# A nanobody against CsrA: reading the interface residue by residue

The starting design was a 116-residue nanobody lying across a patch of strands and loops on CsrA, the RNA-binding carbon storage regulator of Pseudomonas.

Target sequence: MGYLVKNFSSGQSVSITLAEDADCLELAKRMAGTGIRINTIKAKASNARIGFHAPAGLTPKKHYDDHLREGFLALTRKVDEAICITIQPWADPQAALLSLKREGIWVVFFGPHNGGIKLLIQAPQELLVLREELVR

Starting nanobody: EVQLVESGGGQVETGGSLRLSCQASGSISSFNQMAWFRQRPGKEREFVATIANINGRTTYGSSVKGRFTISRDNAKSTVYLQMNSLKPEDTAVYYCYAYSPDRISWGQGTQVTVSS

The predicted pose of the binder on its target:
């Protein structure tokens, strides 16, 4: 499990992609379990400080453009709130990893606005993106 | 909280058809995916079919592909599962599932019994 902190201005993004040498069997287990956690550490002025907890084999990279396409998921998170990305209950973990390898996960940050940030997330449909408080 | 209520279950002979309905207490257009699962006697809950809201893409479990069809009607806040060519192995409690990042809902289930 790796931890990374990055600062974002509104409209900037991160991609989370599969490392070439990733242990796919172990990564499938981690994604089916705890998955990826993205939390808002700070949200002031036009900047947000975001934490990323991701299994070994997944690489978050910051981008200065949004890479958005149609069909994104939308969430608003305040400081200290998080989202979790795991595997959908209908999806096979290995199939989810293949989709993740092909598509990556893209998150765009907008705000701060009303004490929170908006996250627009484009991820394979096999992945389960949830507010952390819904994770059991 | 959006509640999901399944209906349309019952007894049917092998080779018969049933149509399950899942009525939501609110709009289903706000969910990103709808799905059907089932739990056969003595087995874990298993995936049956899913439909994505945005592009209508469907995915089916291998044991039901070609026989079952998932569909939705946003105006009626309803998701359907058309089940054709039913087999005794399809006997199960069928559950509706609705997903968005802000909420997950499961129905209470409806029994389908396929007799020889």
């Amino acid at each position: 499990m790796g931890y990374l902190v990055k600062n974002f201005s509104s409209g900037q993004s991160v991609s989370i992609t599969l490392a070439e040498d990733a242990d796919c069997l172990e990564l499938a287990k981690r994604m089916a379990g705890t998955g990826i956690r993205i939390n808002t550490i700070k949200a002031k002025a036009s900047n947000a400080r975001i934490g990323f907890h991701a299994p070994a084999g997944l690489t978050p990279k910051k981008h200065y453009d949004d890479h958005l396409r149609e069909g994104f998921l939308a969430l608003t998170r305040k400081v200290d709130e998080a989202i979790c990305i795991t595997i959908q209950p209908w999806a096979d973990p290995q199939a989810a990893l293949l989709s993740l390898k092909r598509e990556g996960i893209w998150v765009v940050f907008f705000g701060p606005h009303n004490g929170g940030i908006k996250l627009l997330i484009q991820a394979p449909q096999e992945l389960l993106v949830l507010r952390e408080e819904l994770v059991r | 909280e959006v509640q999901l209520v399944e209906s349309g279950g019952g007894q049917v002979e092998t080779g018969g058809s049933l149509r399950l309905s899942c009525q939501a207490s609110g709009s289903i257009s706000s969910f990103n995916q709808m799905a059907w699962f089932r739990q056969r006697p003595g087995k874990e809950r298993e995936f049956v079919a899913t439909i994505a809201n945005i592009n209508g893409r469907t995915t089916y479990g291998s044991s039901v592909k070609g026989r079952f069809t998932i569909s939705r009607d946003n105006a009626k806040s309803t998701v359907y599962l058309q089940m054709n060519s039913l087999k005794p192995e399809d006997t199960a409690v069928y559950y509706c599932y609705a997903y968005s990042p802000d909420r997950i809902s499961w129905g209470q289930g409806t029994q389908v019994t396929v007799s020889s």

Residues are numbered sequentially along each chain, without an antibody numbering scheme. On one side, the nanobody's Q33, F37, F47, T50 and Y97 gathered around the target loop bearing Q88, P89 and W90. On the other, CDR3 lay against the target strand from L128 to R131 and reached the neighboring L73 and L75. The nanobody's N32 also met L73, and its I54 rested against the target's G71.

Nothing here was measured: the structures were predicted, and each effect came from comparing computed interfaces. Every variant was made from, and judged against, the best design so far, the incumbent.

## Around the target's W90

With Q33N, in CDR1, the modelled interface deteriorated sharply. The glutamine had lain against the target's W90, hydrogen-bonded to it and also bonded to the backbone of the target's Q125. Asparagine offers the same amide on a side chain one methylene shorter, and it only grazed W90. The amide apparently needed the extra reach.

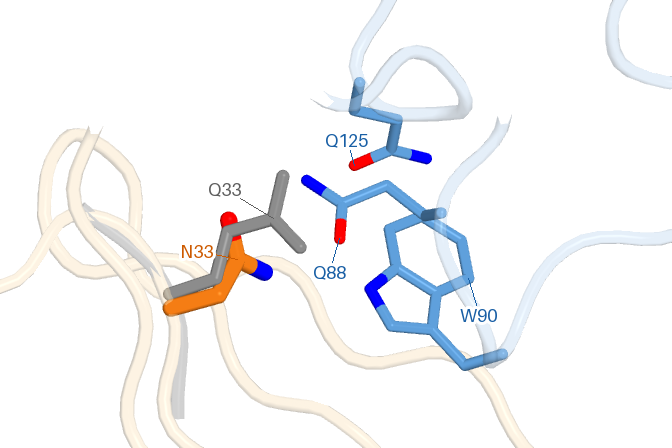
Q33N beside the target's Q88, W90 and Q125, with the old side chain in gray, the new one in orange and target residues in blue. Only one of the repeated predictions is pictured each time, with dashes for its possible hydrogen bonds; the discussion ignores those that don't recur across predictions.

T50V, in CDR2, was predicted to boost binding. Both threonine and valine sat against the target's W90, and they have nearly the same shape. The replacement exchanged a hydroxyl that had no hydrogen bond to the target for a methyl group, probably a better neighbor for the indole ring. This variant became the incumbent.

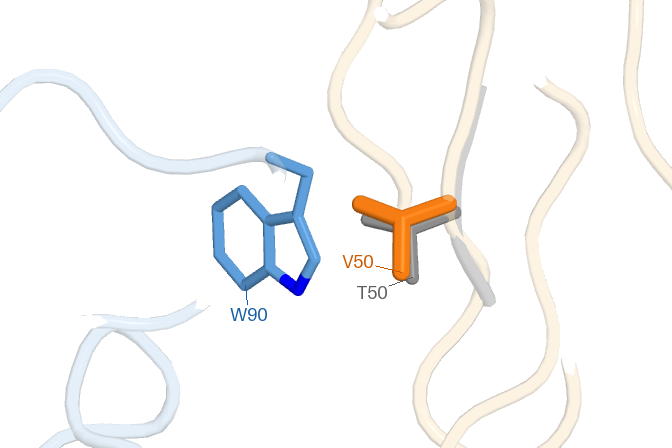
T50V next to the target's W90.

## The edge at the target's L73 and G71

The CDR1 replacement N32M came out behind in the prediction. Methionine touched the target's L73, as asparagine had. Elsewhere, the nanobody's D102 gained side-chain contact with the target's R131, while its R57 lost contact with the target's Q125. A hydrophobic residue beside a leucine looks reasonable, and these shifts do not clearly explain the setback.

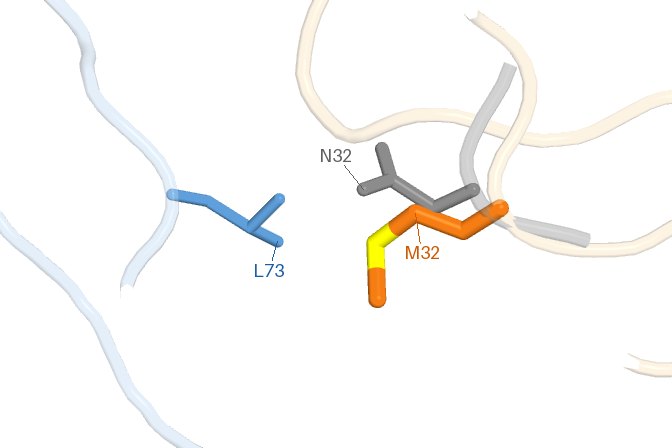
N32M alongside the target's L73.

I54V left the modelled interface essentially unchanged. The isoleucine in CDR2 had leaned on the target's G71, whereas the shorter valine made no consistent contact with the target. That contact therefore seemed to contribute little, and the incumbent kept its isoleucine.

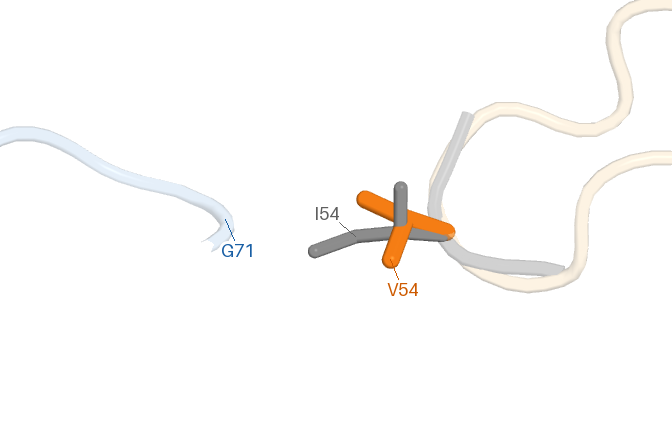
I54V near the target's G71.

## CDR3 at the target's L75 and R131

The predicted effect of P101V was negative. The proline had nestled against the target's L73 and L75 and formed a main-chain hydrogen bond with its R131. Valine preserved all of this and added the target's V129, while the nanobody's I104 picked up L128. However, the backbone bond from the nanobody's D102 to R131 disappeared, as did the contact between its R57 and Q125. The proline ring may have been holding CDR3 in a shape that valine could not maintain.

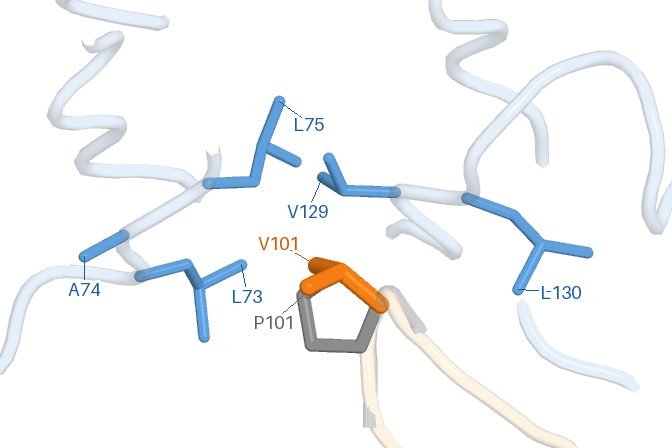
P101V among the target's L73, A74, L75, V129 and L130.

P101L was predicted to be severely damaging. Leucine reached the target's L73 and V129 but gave up L75 and the main-chain bond to R131. The disturbance spread, with the nanobody's N32, I54 and R57 parting from the target's L73, G71 and Q125, respectively. A larger, more flexible side chain seems to have shifted how the whole nanobody sat.

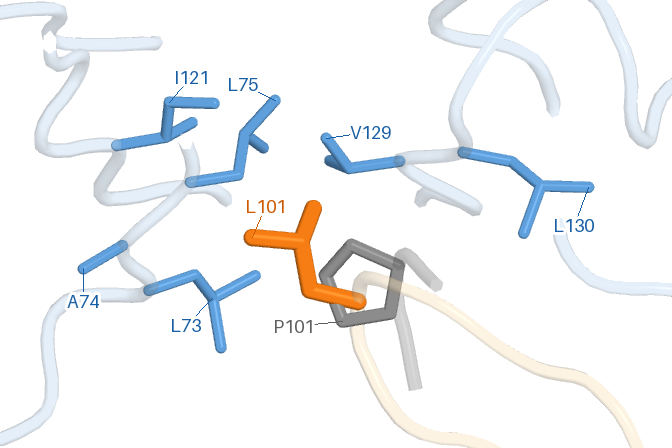
P101L with the target's L73, A74, L75, I121, V129 and L130.

## Back at the target's G71

I54L was predicted to be tolerated, with no real gain or loss. Leucine took over the isoleucine's contact with the target's G71. Together with the valine result, this suggested a peripheral position that cared little which aliphatic residue it held. The incumbent stayed as it was.

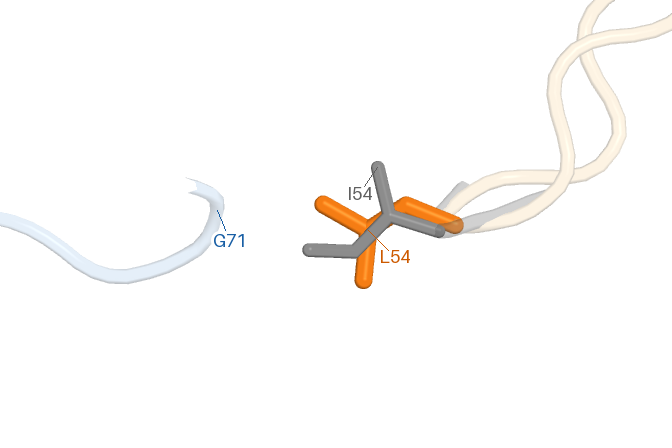
I54L beside the target's G71.

## Polar groups near the target's R131 and Q125

D102F, in CDR3, was predicted to diminish binding. Phenylalanine kept the backbone hydrogen bond to the target's R131 and added contact with L75, while the nanobody's R57 lost touch with Q125. The aspartate had formed a salt bridge with R131 in the starting design, though not evidently in the incumbent. A negative charge near that arginine may still have been worth more than added hydrophobic surface.

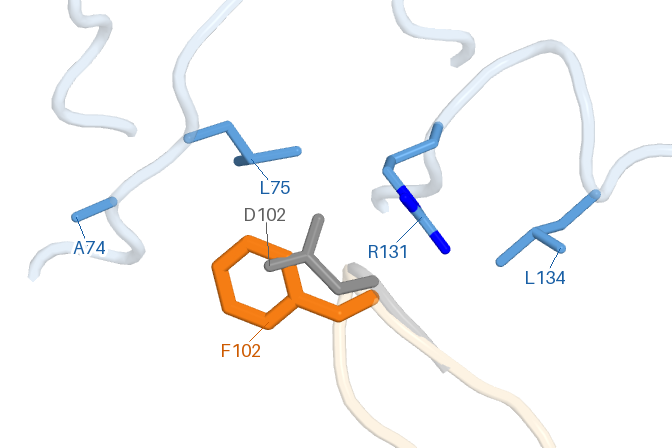
D102F with the target's A74, L75, R131 and L134.

Q33N, tried again with V50 in place, fell far behind in the prediction. The glutamine's hydrogen bonds to the target's W90 and Q125 gave way to glancing contacts with Q88 and W90, and the nanobody's R57 also slipped off Q125. The more hydrophobic neighbor for W90 did not make up for the shorter amide.

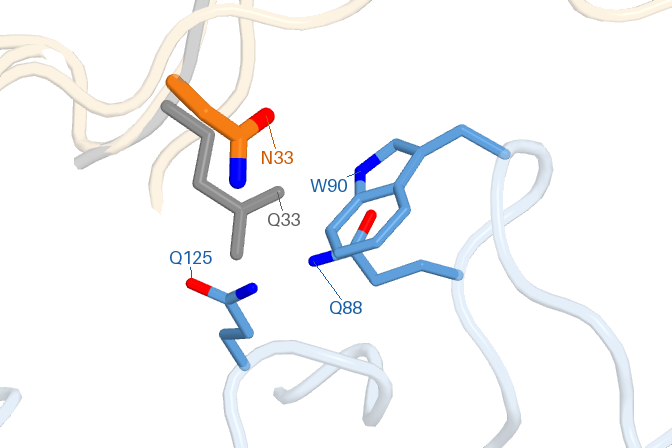
Q33N in the V50 background, with the target's Q88, W90 and Q125.

## CDR3 along the target's L128 to R131 strand

With P101D, the modelled interface deteriorated drastically. No reliable binding pose emerged, so there were no new contacts to interpret. Aspartate removed the ring and would have put a charge where proline had met the target's L73 and L75, a plausibly costly combination.

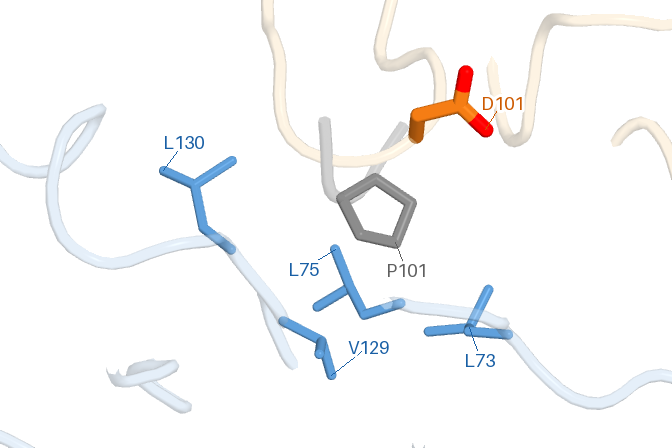
P101D laid onto the earlier design's pose, with the target's L73, L75, V129 and L130.

Y99P came out ahead in the prediction. The tyrosine had spread across the target's Q88, L128, V129 and L130 and hydrogen-bonded to the V129 backbone, whereas proline merely brushed Q88 and L128. The nanobody's Q33 also lost its nonpolar contact with W90. Its R57 stopped lying against the target's Q125 and gained a salt bridge with E126, though it also approached the like-charged R102.

The thinner contacts at position 99 do not explain the gain. Proline may have stiffened CDR3 in a useful shape, or removing the bulky ring may have let the nanobody settle toward E126. This variant became the incumbent, carrying V50 and P99.

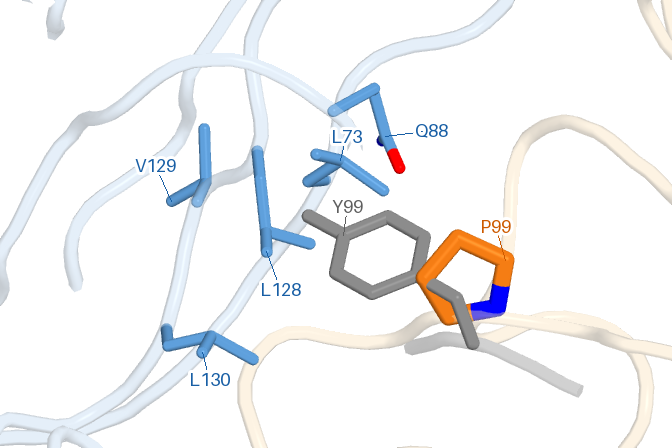
Y99P with the target's L73, Q88, L128, V129 and L130.

## CDR2 at the target's E126

R57K made no appreciable difference to the modelled interface. Lysine retained the salt bridge with the target's E126 and the proximity to its R102, but lacked the arginine's hydrogen bond to Q125. That bond seemed dispensable, at least while a positive charge remained. Arginine stayed in the incumbent.

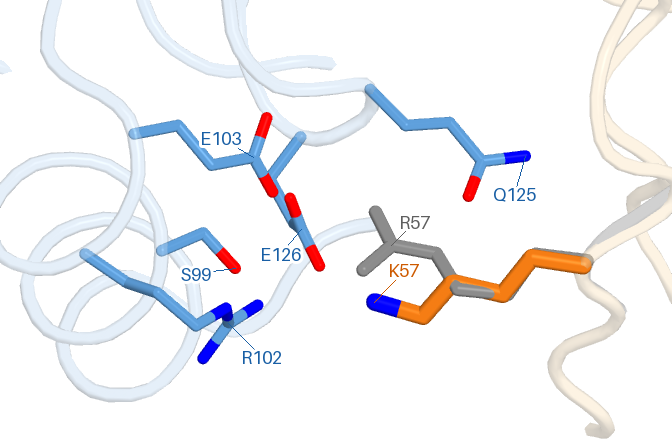
R57K with the target's S99, R102, E103, Q125 and E126.

## The CDR3 turn and the CDR1 amide

S100P was predicted to diminish binding drastically. The serine had only skimmed the target's V129 and L130, yet with proline there the complex could not be modelled with confidence. The replacement created a run of prolines from 99 to 101 and removed a backbone NH, which probably denied the loop the conformation it needed.

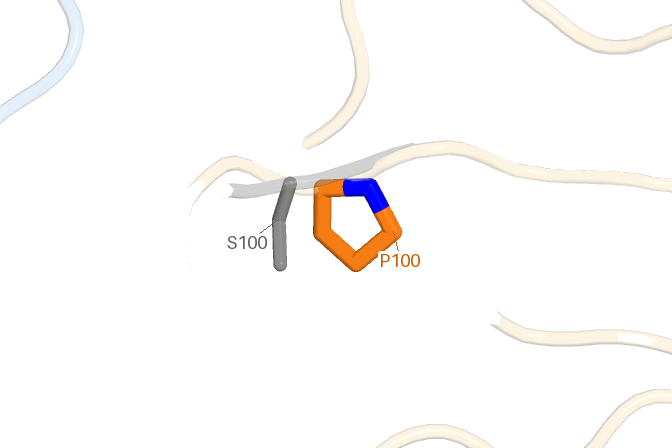
S100P in CDR3, with no target residue close enough to be drawn.

On the V50/P99 background, the predicted effect of Q33N was again strongly negative. This time asparagine did hydrogen-bond to the target's W90 and lay against it, but it still missed the Q125 backbone. The nanobody's T59 also lost W90, and its P101 lost V129. The bond to Q125 was absent from every Q33N variant, which points to that link as a likely reason for glutamine's advantage.

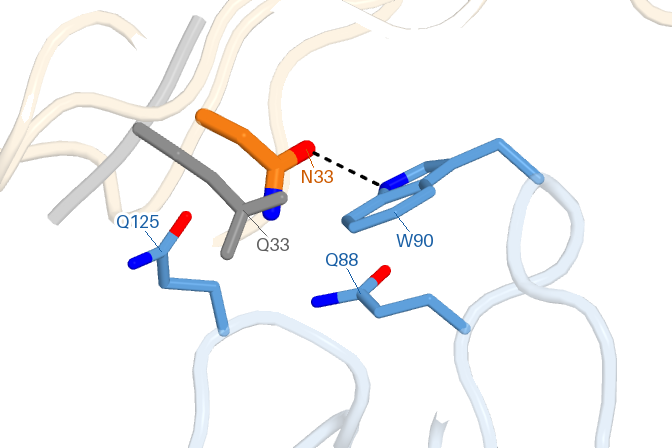
Q33N in the V50/P99 background, with the target's Q88, W90 and Q125.

With P101Y, the modelled interface deteriorated markedly. Tyrosine kept the main-chain bond to the target's R131 and lay against L75 and R131, but it abandoned L73 and V129. The nanobody's N32 lost L73 too, although its Q33 regained nonpolar contact with W90. The backbone bond was evidently not enough, and the site seemed to prefer proline's compact, rigid ring.

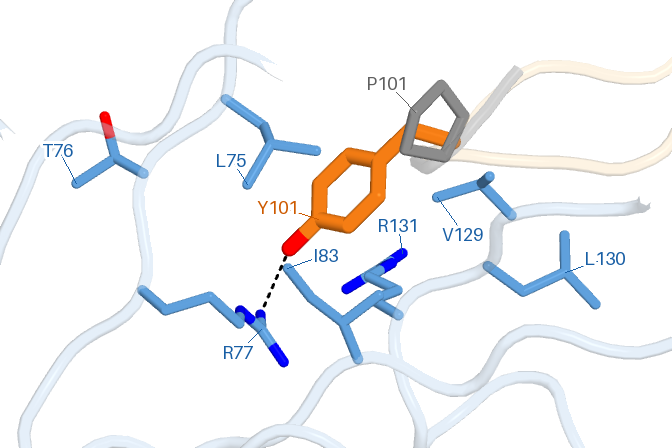
P101Y with the target's L75, T76, R77, I83, V129, L130 and R131.

S100T came out behind in the prediction. Threonine made the same faint contacts with the target's V129 and L130 as serine, so the contacts offer no explanation. Like proline, though less severely, a beta-branched residue restricts the backbone, and this turn may have needed serine's freedom.

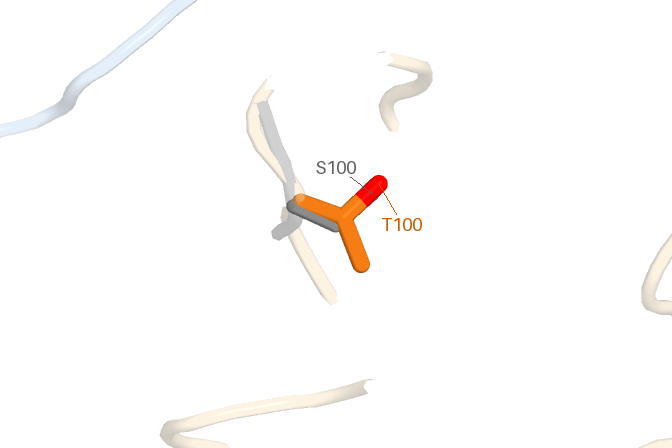
S100T in CDR3, where no target residue lies near enough to be shown.

## What the target wants

The best design was T50V/Y99P. Its interface was confidently modelled and came out far ahead of the starting design's in the prediction.

Final nanobody: EVQLVESGGGQVETGGSLRLSCQASGSISSFNQMAWFRQRPGKEREFVAVIANINGRTTYGSSVKGRFTISRDNAKSTVYLQMNSLKPEDTAVYYCYAPSPDRISWGQGTQVTVSS

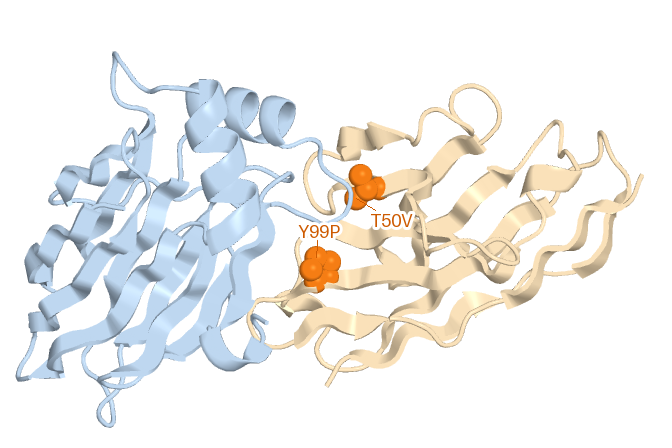
The whole final complex, with the target in pale blue, the nanobody in pale orange and the side chains that differ from the start as orange spheres.

Around the target's W90, the predictions favor nonpolar valine over threonine at nanobody position 50, and a glutamine at 33 long enough to bond to both W90 and the Q125 backbone. The nanobody's F37, F47, T59 and Y97 also contacted the Q88 to W90 loop, but were never varied.

In CDR3, the predictions favor prolines at 99 and 101 with a small serine between them. P101 fitted against the target's L73, L75 and V129, and the backbone of 101 and 102 bonded to R131. Aspartate was preferred to phenylalanine at 102. In CDR2, either arginine or lysine at 57 paired with the target's E126, and position 54 accepted each aliphatic residue tried.

The predictions argue against shortening the nanobody's Q33, replacing P101 with branched, aromatic or acidic residues, constraining position 100, or putting large hydrophobic side chains at 32 and 102. Fit and loop shape appeared to matter more than the sheer extent of contact.